User: A glycine sits partway along one helix of my target, leaving a dip among bulky hydrophobic side chains. The protein belongs to the carboxymuconolactone decarboxylase family and comes from Staphylococcus, though this sequence may be just one domain.

Target: MAIVELSDKGHTPYDRILGHVPKIYENWIALGDVLKKEEFLSAELKEEIRKMLAQNNNCLYCKAKGRPEKKFIDDKSIICIGFVDVFITQKGIMPKSSIELLKENLTEQEMVELFVYITFTNCQHQFGSLMSLQPEDGQ

Starting minibinder: NKKKEEEEEVEYILKRFKAEVAFFKPLAETGDIERLKFIMERVKEMMEFLEELAKKYPQAKEILELVKKLYERVLELLKEKQ

Modelled complex:
């Protein structure tokens, strides 16, 4: 059974639940739209990170076989992906030295954008989980 | 040209593993016993994968050596805490 009835505001079931609180819905969507677009990090990289964060699978074979993967040749993208690879296995607990390693390869703007993207994406998935939404609604 | 695509995918995978090792190193140095055991198991899996990969792709040997060094460090840290 649905946790709550769907409101009239929004397109997807996910959106229509958020639509119960219109101001939150509007700002949630606006932030999501900003984060999807290239600012300091490419949209391509962020989409790959979104797919990685959506996975429940930490199997090395699955990671090595790659699924719907963009191949990145630049060092910044690869270091971001490596960070996310490890971050997922550590449930968000990373030491200062890991953060310092990122700073050696990223500007402060890129690092802040990466962290906001990771945390907001996880927030979106956690909200969907609390509301019992299916993966297609929250991806 | 499947062989060329496979080689490019292997290179990308190796670069990702290299980055993973870089992030696991400071985690190992600051980790408790539970964390170290987790990292040890992940490193064992990486070594198994890289050993098989190195049979066909010699460039995997460099990354394998990085992972082996991390494995040895994790073993040292576990002995110190146990």
């Amino acid at each position: 059974m649905a946790i709550v009835e769907l409101s009239d505001k929004g397109h997807t079931p996910y959106d229509r639940i958020l639509g119960h609180v219109p101001k939150i819905y509007e700002n949630w969507i606006a932030l999501g739209d900003v984060l999807k677009k290239e600012e300091f990090l490419s949209a391509e990289l962020k989409e790959e990170i979104r797919k990685m964060l959506a996975q429940n699978n930490n199997c090395l074979y699955c990671k090595a076989k790659g699924r719907p993967e963009k191949k990145f040749i630049d060092d910044k993208s690869i270091i971001c992906i490596g960070f996310v690879d490890v971050f997922i296995t550590q449930k968000g607990i990373m030491p200062k030295s890991s953060i310092e390693l990122l700073k050696e390869n990223l500007t402060e703007q890129e690092m802040v954008e990466l962290f906001v993207y990771i945390t907001f994406t996880n927030c979106q998935h956690q909200f969907g989980s609390l509301m019992s939404l299916q993966p297609e609604d929250g991806q | 040209n499947k062989k060329k695509e496979e080689e490019e995918e292997v290179e990308y995978i190796l670069k990702r593993f290299k980055a993973e090792v870089a992030f696991f190193k400071p985690l190992a140095e600051t980790g408790d016993i539970e964390r170290l055991k987790f990292i040890m198991e992940r490193v064992k899996e990486m070594m198994e994968f890289l050993e098989e990969l190195a049979k066909k792709y010699p460039q995997a040997k460099e990354i394998l050596e990085l992972v082996k060094k991390l494995y040895e460090r994790v073993l040292e840290l576990l002995k110190e805490k146990q």

How do they meet?

Model: Nothing here is measured: all structures and binding effects are computed predictions. That glycine is the target's Gly82. The binder lays its first helix across it, with the second helix reaching the target's Thr89 and Gln90. Residues I number below 50 belong to the binder, and those above 50 to the target. The best design so far serves as the template for each variant.

User: Is the combination Glu9→Leu, Tyr12→Ile and Ala22→Tyr bad news for binding?

Model: Yes, very bad news in the prediction. In the template, Glu9 rests against the target's Lys71, Tyr12 against Lys71, Phe72 and Ile78, and Ala22 grazes Leu101. The variant cannot be placed reliably. Losing the aromatic ring or crowding Leu101 might be responsible, but the mutations cannot be separated.

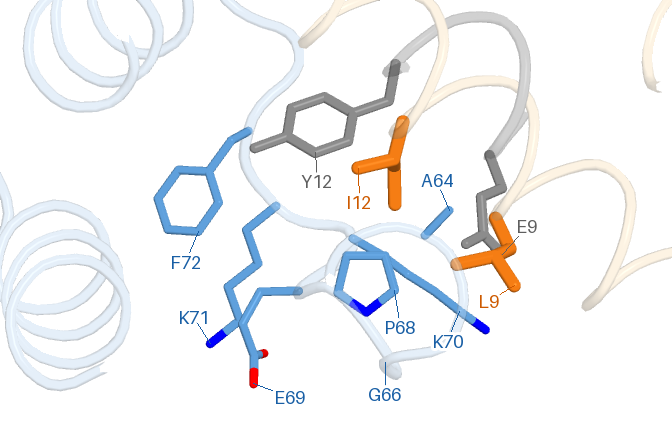
Tyr12→Ile and Glu9→Leu near the target's Pro68, Lys71 and Phe72, with old side chains gray, new ones orange and target residues blue. Dashes in these pictures mark polar contacts in a single prediction; the discussion ignores those that don't recur across predictions.

User: Judge Phe23→Leu: does binding drop?

Model: Yes, it is predicted to drop. Phe23 nestles among the target's Ile79, Gly82, Phe83, Val86, Ser98, Leu101 and Leu102. Leucine reaches only Phe83, Val86 and Leu101. It is still hydrophobic, but probably too small to fill the pocket as the flat ring does.

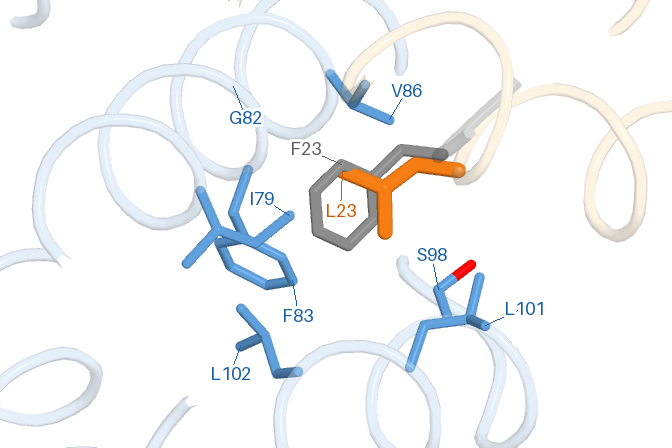
Phe23→Leu among the target's Ile79, Gly82, Phe83, Val86 and Leu101.

User: Is Phe23→Asp better, worse or the same as the template?

Model: Far worse, by the prediction, with no dependable binding position. Aspartate gives up the ring and would bring a negative charge into a mostly oily pocket, where shedding its water is likely to be costly.

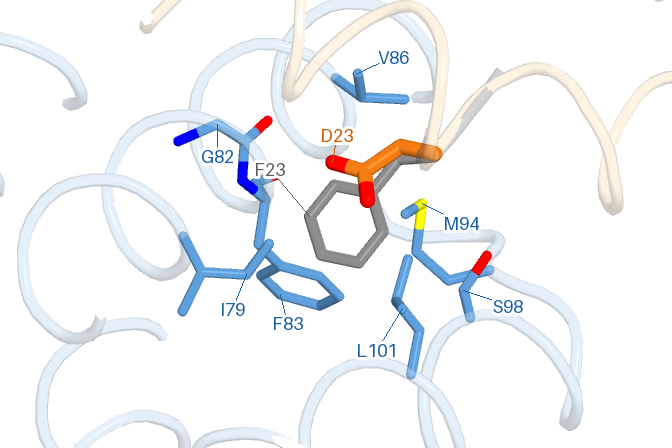
Phe23→Asp laid onto the template's pose, beside the target's Gly82, Phe83 and Val86.

User: Does Ala19→Leu spell trouble?

Model: Yes, modelled binding is weaker. Ala19 brushes the target's Ile78, Ile79 and Gly82, while leucine settles against Ile78 alone. The helices may lie too close here to accommodate a long side chain.

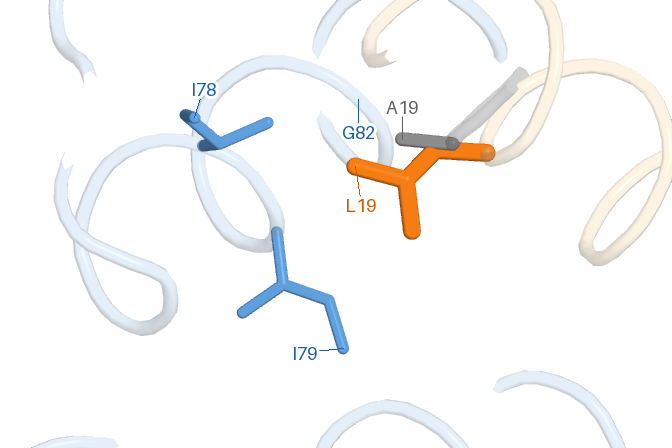
Ala19→Leu facing the target's Ile78, Ile79 and Gly82.

User: Judge Pro26→Lys: does binding fall?

Model: No, predicted binding climbs, and this becomes the template. Both residues lean on the target's Ser97. Elsewhere, Lys15 gains a hydrogen bond to the backbone of Ile73, and Thr30 meets Pro95. Proline lacks the backbone NH that helices use for hydrogen bonding, so removing it may let the binder's helix seat better.

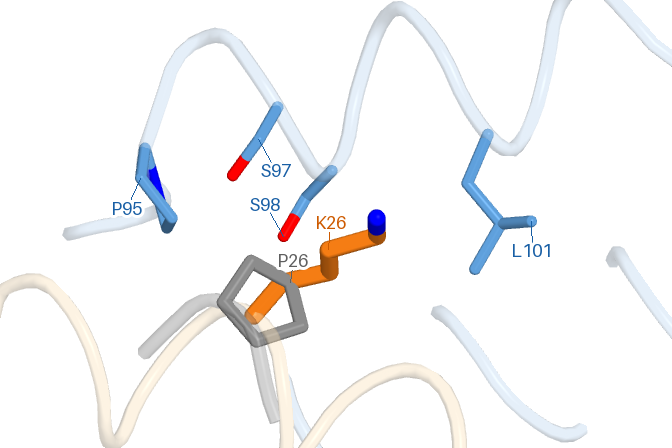
Pro26→Lys near the target's Pro95, Ser97 and Leu101.

User: Is Leu27→Ile better, worse or the same?

Model: Much worse, as computed. Leu27 lies against the target's Gln90 and Pro95, and with isoleucine no trustworthy complex emerges. The two are equal in size, so shape is the likelier cause: isoleucine branches next to the backbone, which may fit poorly here.

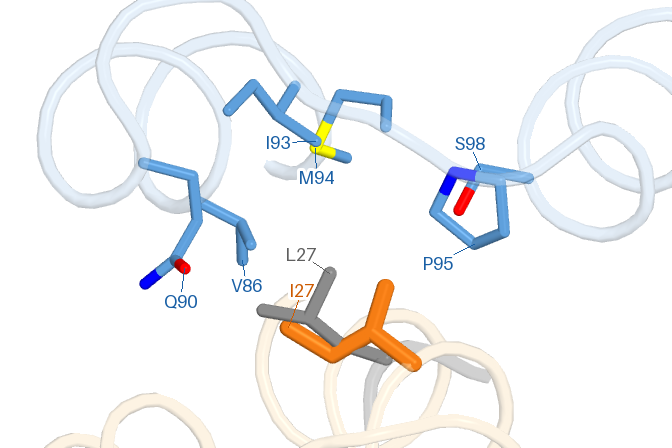
Leu27→Ile laid onto the template's pose, near the target's Gln90, Met94 and Pro95.

User: With Lys26 in place, is Phe23→Leu bad news?

Model: Yes, and the predicted loss is large. The template's ring fills the pocket around the target's Gly82, whereas this variant finds no convincing position. Lys26 evidently cannot make up for the smaller side chain.

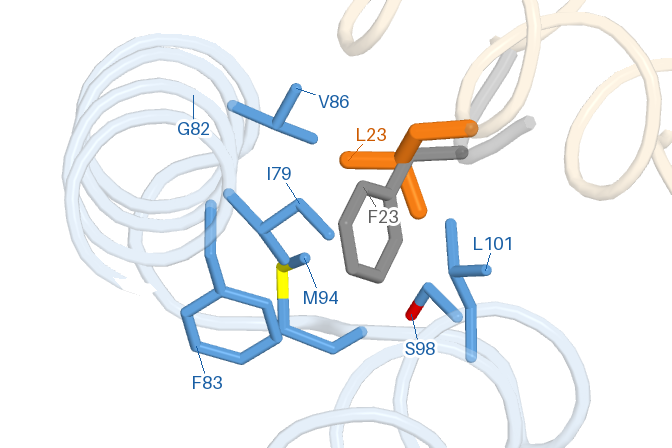
Phe23→Leu beside the target's Gly82, Phe83, Val86 and Leu101.

User: Your judgment on Lys15→Gln: does binding drop?

Model: Yes, it drops steeply in the model. Lys15 donates a hydrogen bond to the target's Ile73 backbone and lies along Ile78. The variant's placement is uncertain, so I can only infer that glutamine, shorter and uncharged, is a poor substitute for that reach.

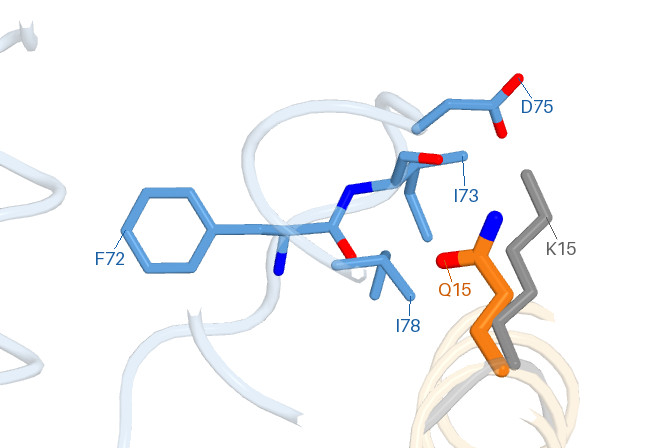
Lys15→Gln laid onto the template's pose, near the target's Ile73, Asp75 and Ile78.

User: Taken together, are Lys15→Met, Arg16→Ile and Lys26→Asp better, worse or the same?

Model: Predicted to be far worse. Met15 keeps the contact with the target's Ile78 but loses the hydrogen bond to Ile73. Ile16 touches Ile78 and Ile81, but cannot form arginine's salt bridge with Asp85. Asp26 adds hydrogen bonds to Ser97 and Ser98. The two lost polar links may outweigh these gains, though no single mutation can be blamed.

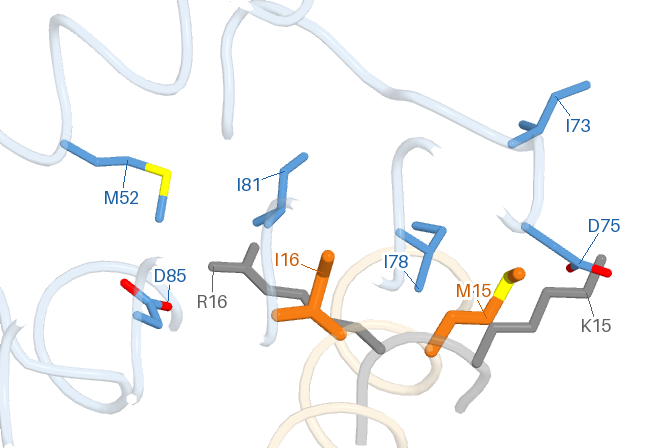
Arg16→Ile and Lys15→Met near the target's Ile73, Ile78, Ile81 and Asp85.

User: Are Glu8→Arg, Tyr12→Phe and Phe23→Asn jointly bad news?

Model: Yes, expected binding is far poorer, and no reliable arrangement appears. In the template, Glu8 has no lasting partner, Tyr12 sits on the target's Lys71, Phe72 and Ile78, and Phe23 occupies the pocket. Given the earlier results, small, polar Asn23 is the natural suspect, but the other two may contribute.

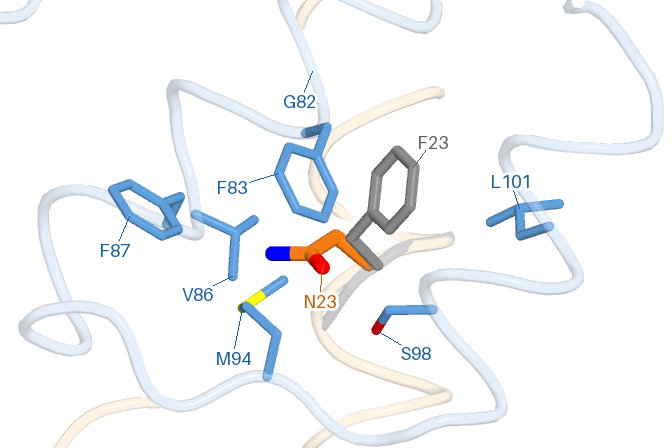
Phe23→Asn laid onto the template's pose, near the target's Gly82, Phe83 and Val86.

User: Judge Glu20→Asn, Lys26→Leu and Leu27→Ser together: does binding fall?

Model: No, it is predicted to rise, and all three pass into the template. Glu20 sits close to the target's Asp85, negative beside negative, and Asn20 keeps that contact without the charge. Leu26 touches Leu101 as well as Ser97. Ser27 stays against Pro95 and forms a hydrogen bond with Gln90. Elsewhere, Phe24 picks up Leu60 and Thr89, and Arg42 meets Thr89, while contacts with Lys71 and between Thr30 and Pro95 disappear. Each mutation makes chemical sense, but the credit belongs to the set.

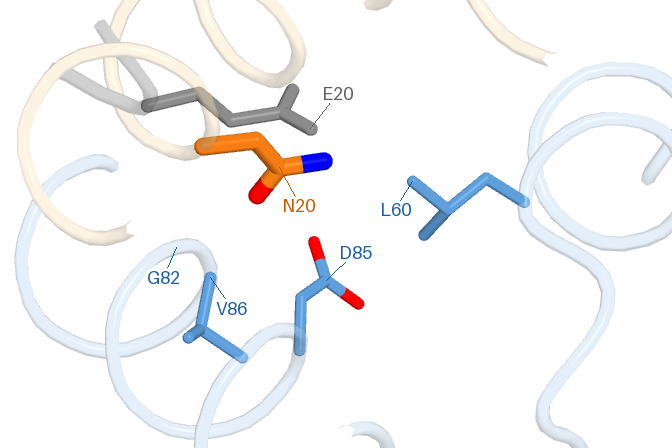
Glu20→Asn beside the target's Gly82, Asp85 and Val86.

User: Is the variant with Phe23→Gly, Leu26→Lys and Glu45→Gly better, worse or the same?

Model: Much worse in the prediction, which cannot settle on a complex. Gly23 has no side chain for the pocket, which in this template includes the target's Met94. Lys26 replaces the leucine lying on Ser97 and Leu101, and Glu45 only skims Asn58. The vacant pocket seems the likeliest cause, although two glycines could also loosen the binder's helices.

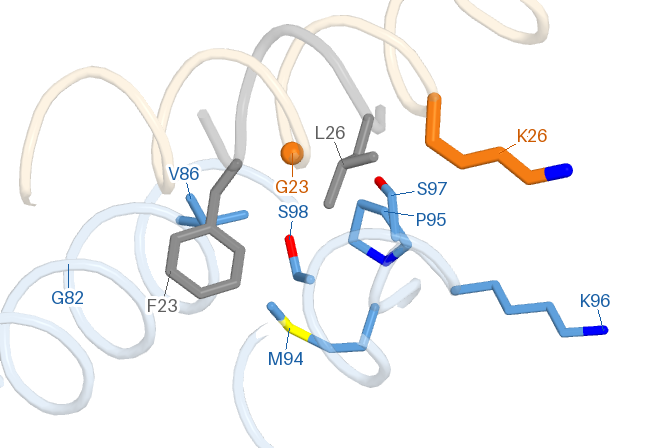
Phe23→Gly and Leu26→Lys near the target's Gly82, Val86, Met94 and Ser97.

User: Is Ala19→Val bad news for binding?

Model: No, neither good nor bad as modelled, so the template keeps alanine. Ala19 lightly touches the target's Ile78 and Gly82, while valine presses on both and on Ile79. There seems to be room for a compact side chain, but the extra contact brings no clear benefit.

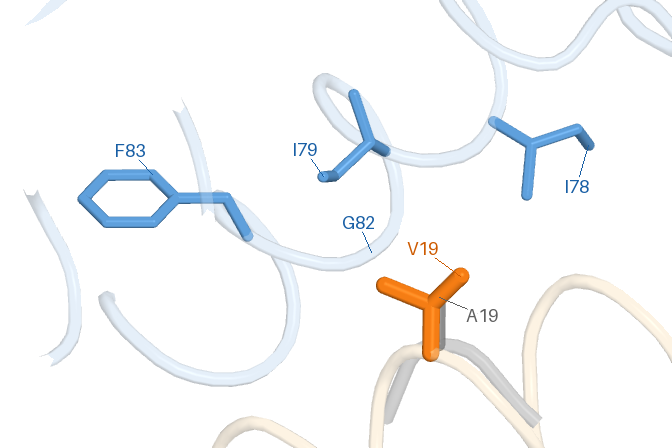
Ala19→Val facing the target's Ile78, Ile79 and Gly82.

User: Judge Arg16→Lys: does binding drop?

Model: Yes, computed binding declines. Lysine retains both the contact with the target's Ile81 and the salt bridge to Asp85, while Asn20 shifts from Asp85 to Val86. These contacts do not clearly explain the loss. Arginine's broad charged tip may simply pair better with the aspartate.

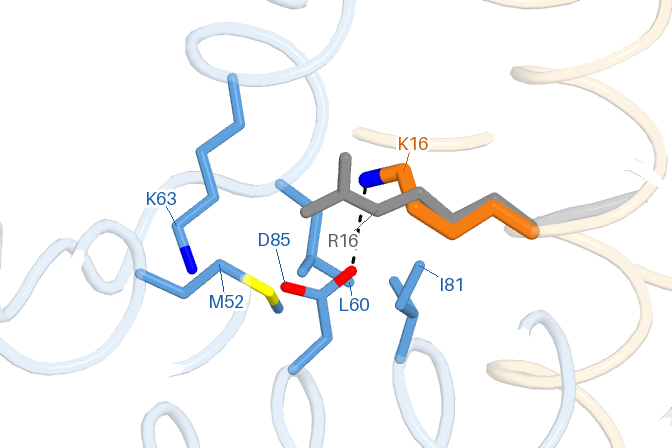
Arg16→Lys near the target's Ile81 and Asp85.

User: Does Glu11→Phe come out better, worse or the same?

Model: Far worse, according to the prediction. Glu11 just grazes the target's Ile73, and phenylalanine finds no steady partner. The binder shifts, and Tyr12 loses Pro68, Phe72 and Ile78, while new contacts form around Asp85, Thr89 and Gln90. The loss of Tyr12's packing may account for the decline, but why the binder moves is unclear.

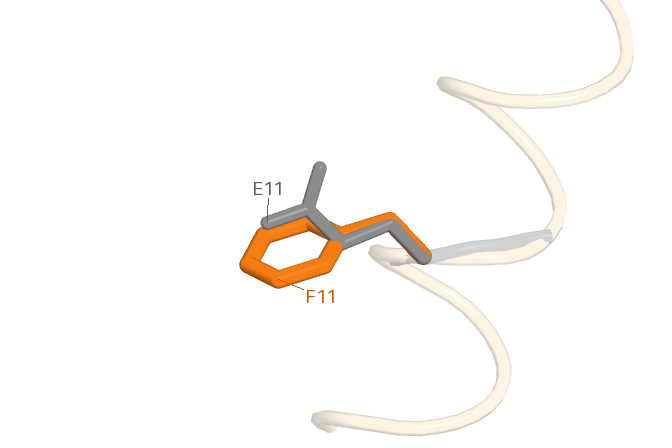
Glu11→Phe with the template laid onto the variant's pose, and no target residue close enough to draw.

User: Would Phe23→Ile be bad news?

Model: Yes, predicted binding is much weaker. Isoleucine keeps the target's Phe83 and Val86 but loses Ile79, Gly82, Met94, Ser98, Leu101 and Leu102. Glu9 and Tyr12 regain Lys71, evidently to little effect. As with leucine, being hydrophobic seems insufficient without the ring's size and shape.

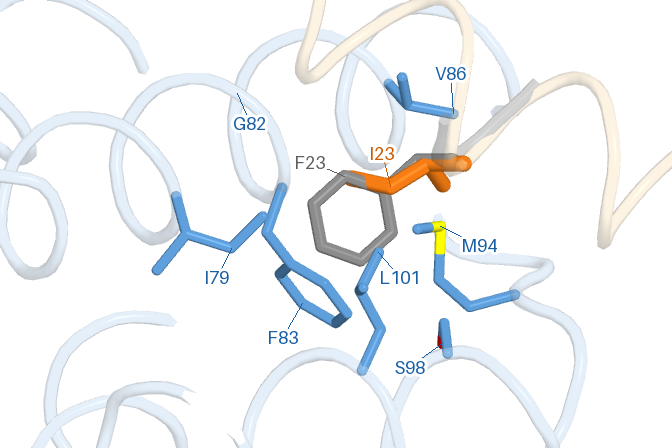
Phe23→Ile among the target's Ile79, Gly82, Phe83, Val86 and Leu101.

User: Which design is best overall?

Model: The one that differs from the start by Glu20→Asn, Pro26→Leu and Leu27→Ser. It is predicted to bind far better than the starting design, and its interface is modelled with confidence.

Final sequence: NKKKEEEEEVEYILKRFKANVAFFKLSAETGDIERLKFIMERVKEMMEFLEELAKKYPQAKEILELVKKLYERVLELLKEKQ

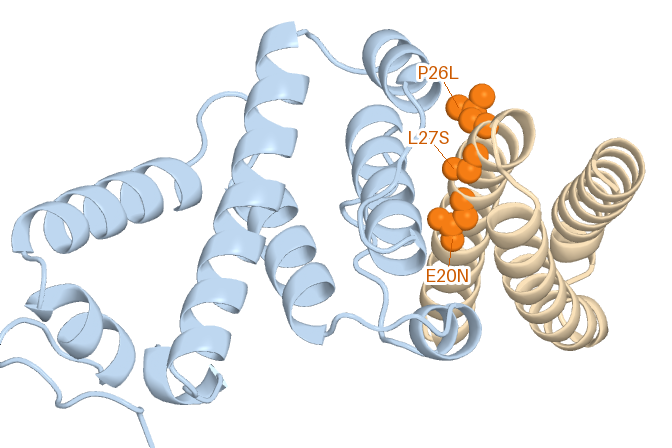
The whole final complex, with the target pale blue, the binder pale orange and side chains that differ from the start as orange spheres.

User: What does this target want from a binder?

Model: Above all, the predictions favor phenylalanine at binder position 23, filling the hydrophobic pocket around the target's Gly82. They also favor long, positive side chains nearby: Lys15 to reach the Ile73 backbone, and Arg16 to pair with Asp85. Position 19 does best with alanine or valine. Neutral Asn20 beside Asp85, hydrophobic Leu26 on Leu101 and small, polar Ser27 at Gln90 are favored as a group.

Aromatic residues extend the modelled interface: Tyr12 on Pro68, Phe72 and Ile78, Phe24 and Phe38 around Thr89 and Gln90, and Phe49 on Tyr61, Ala64 and Lys65. None of these is tested alone.

The predictions argue against smaller or polar residues at 23, glutamine at 15, lysine at 16, leucine at 19, proline at 26, isoleucine at 27 and phenylalanine at 11. A negative charge facing Asp85 is probably also best avoided.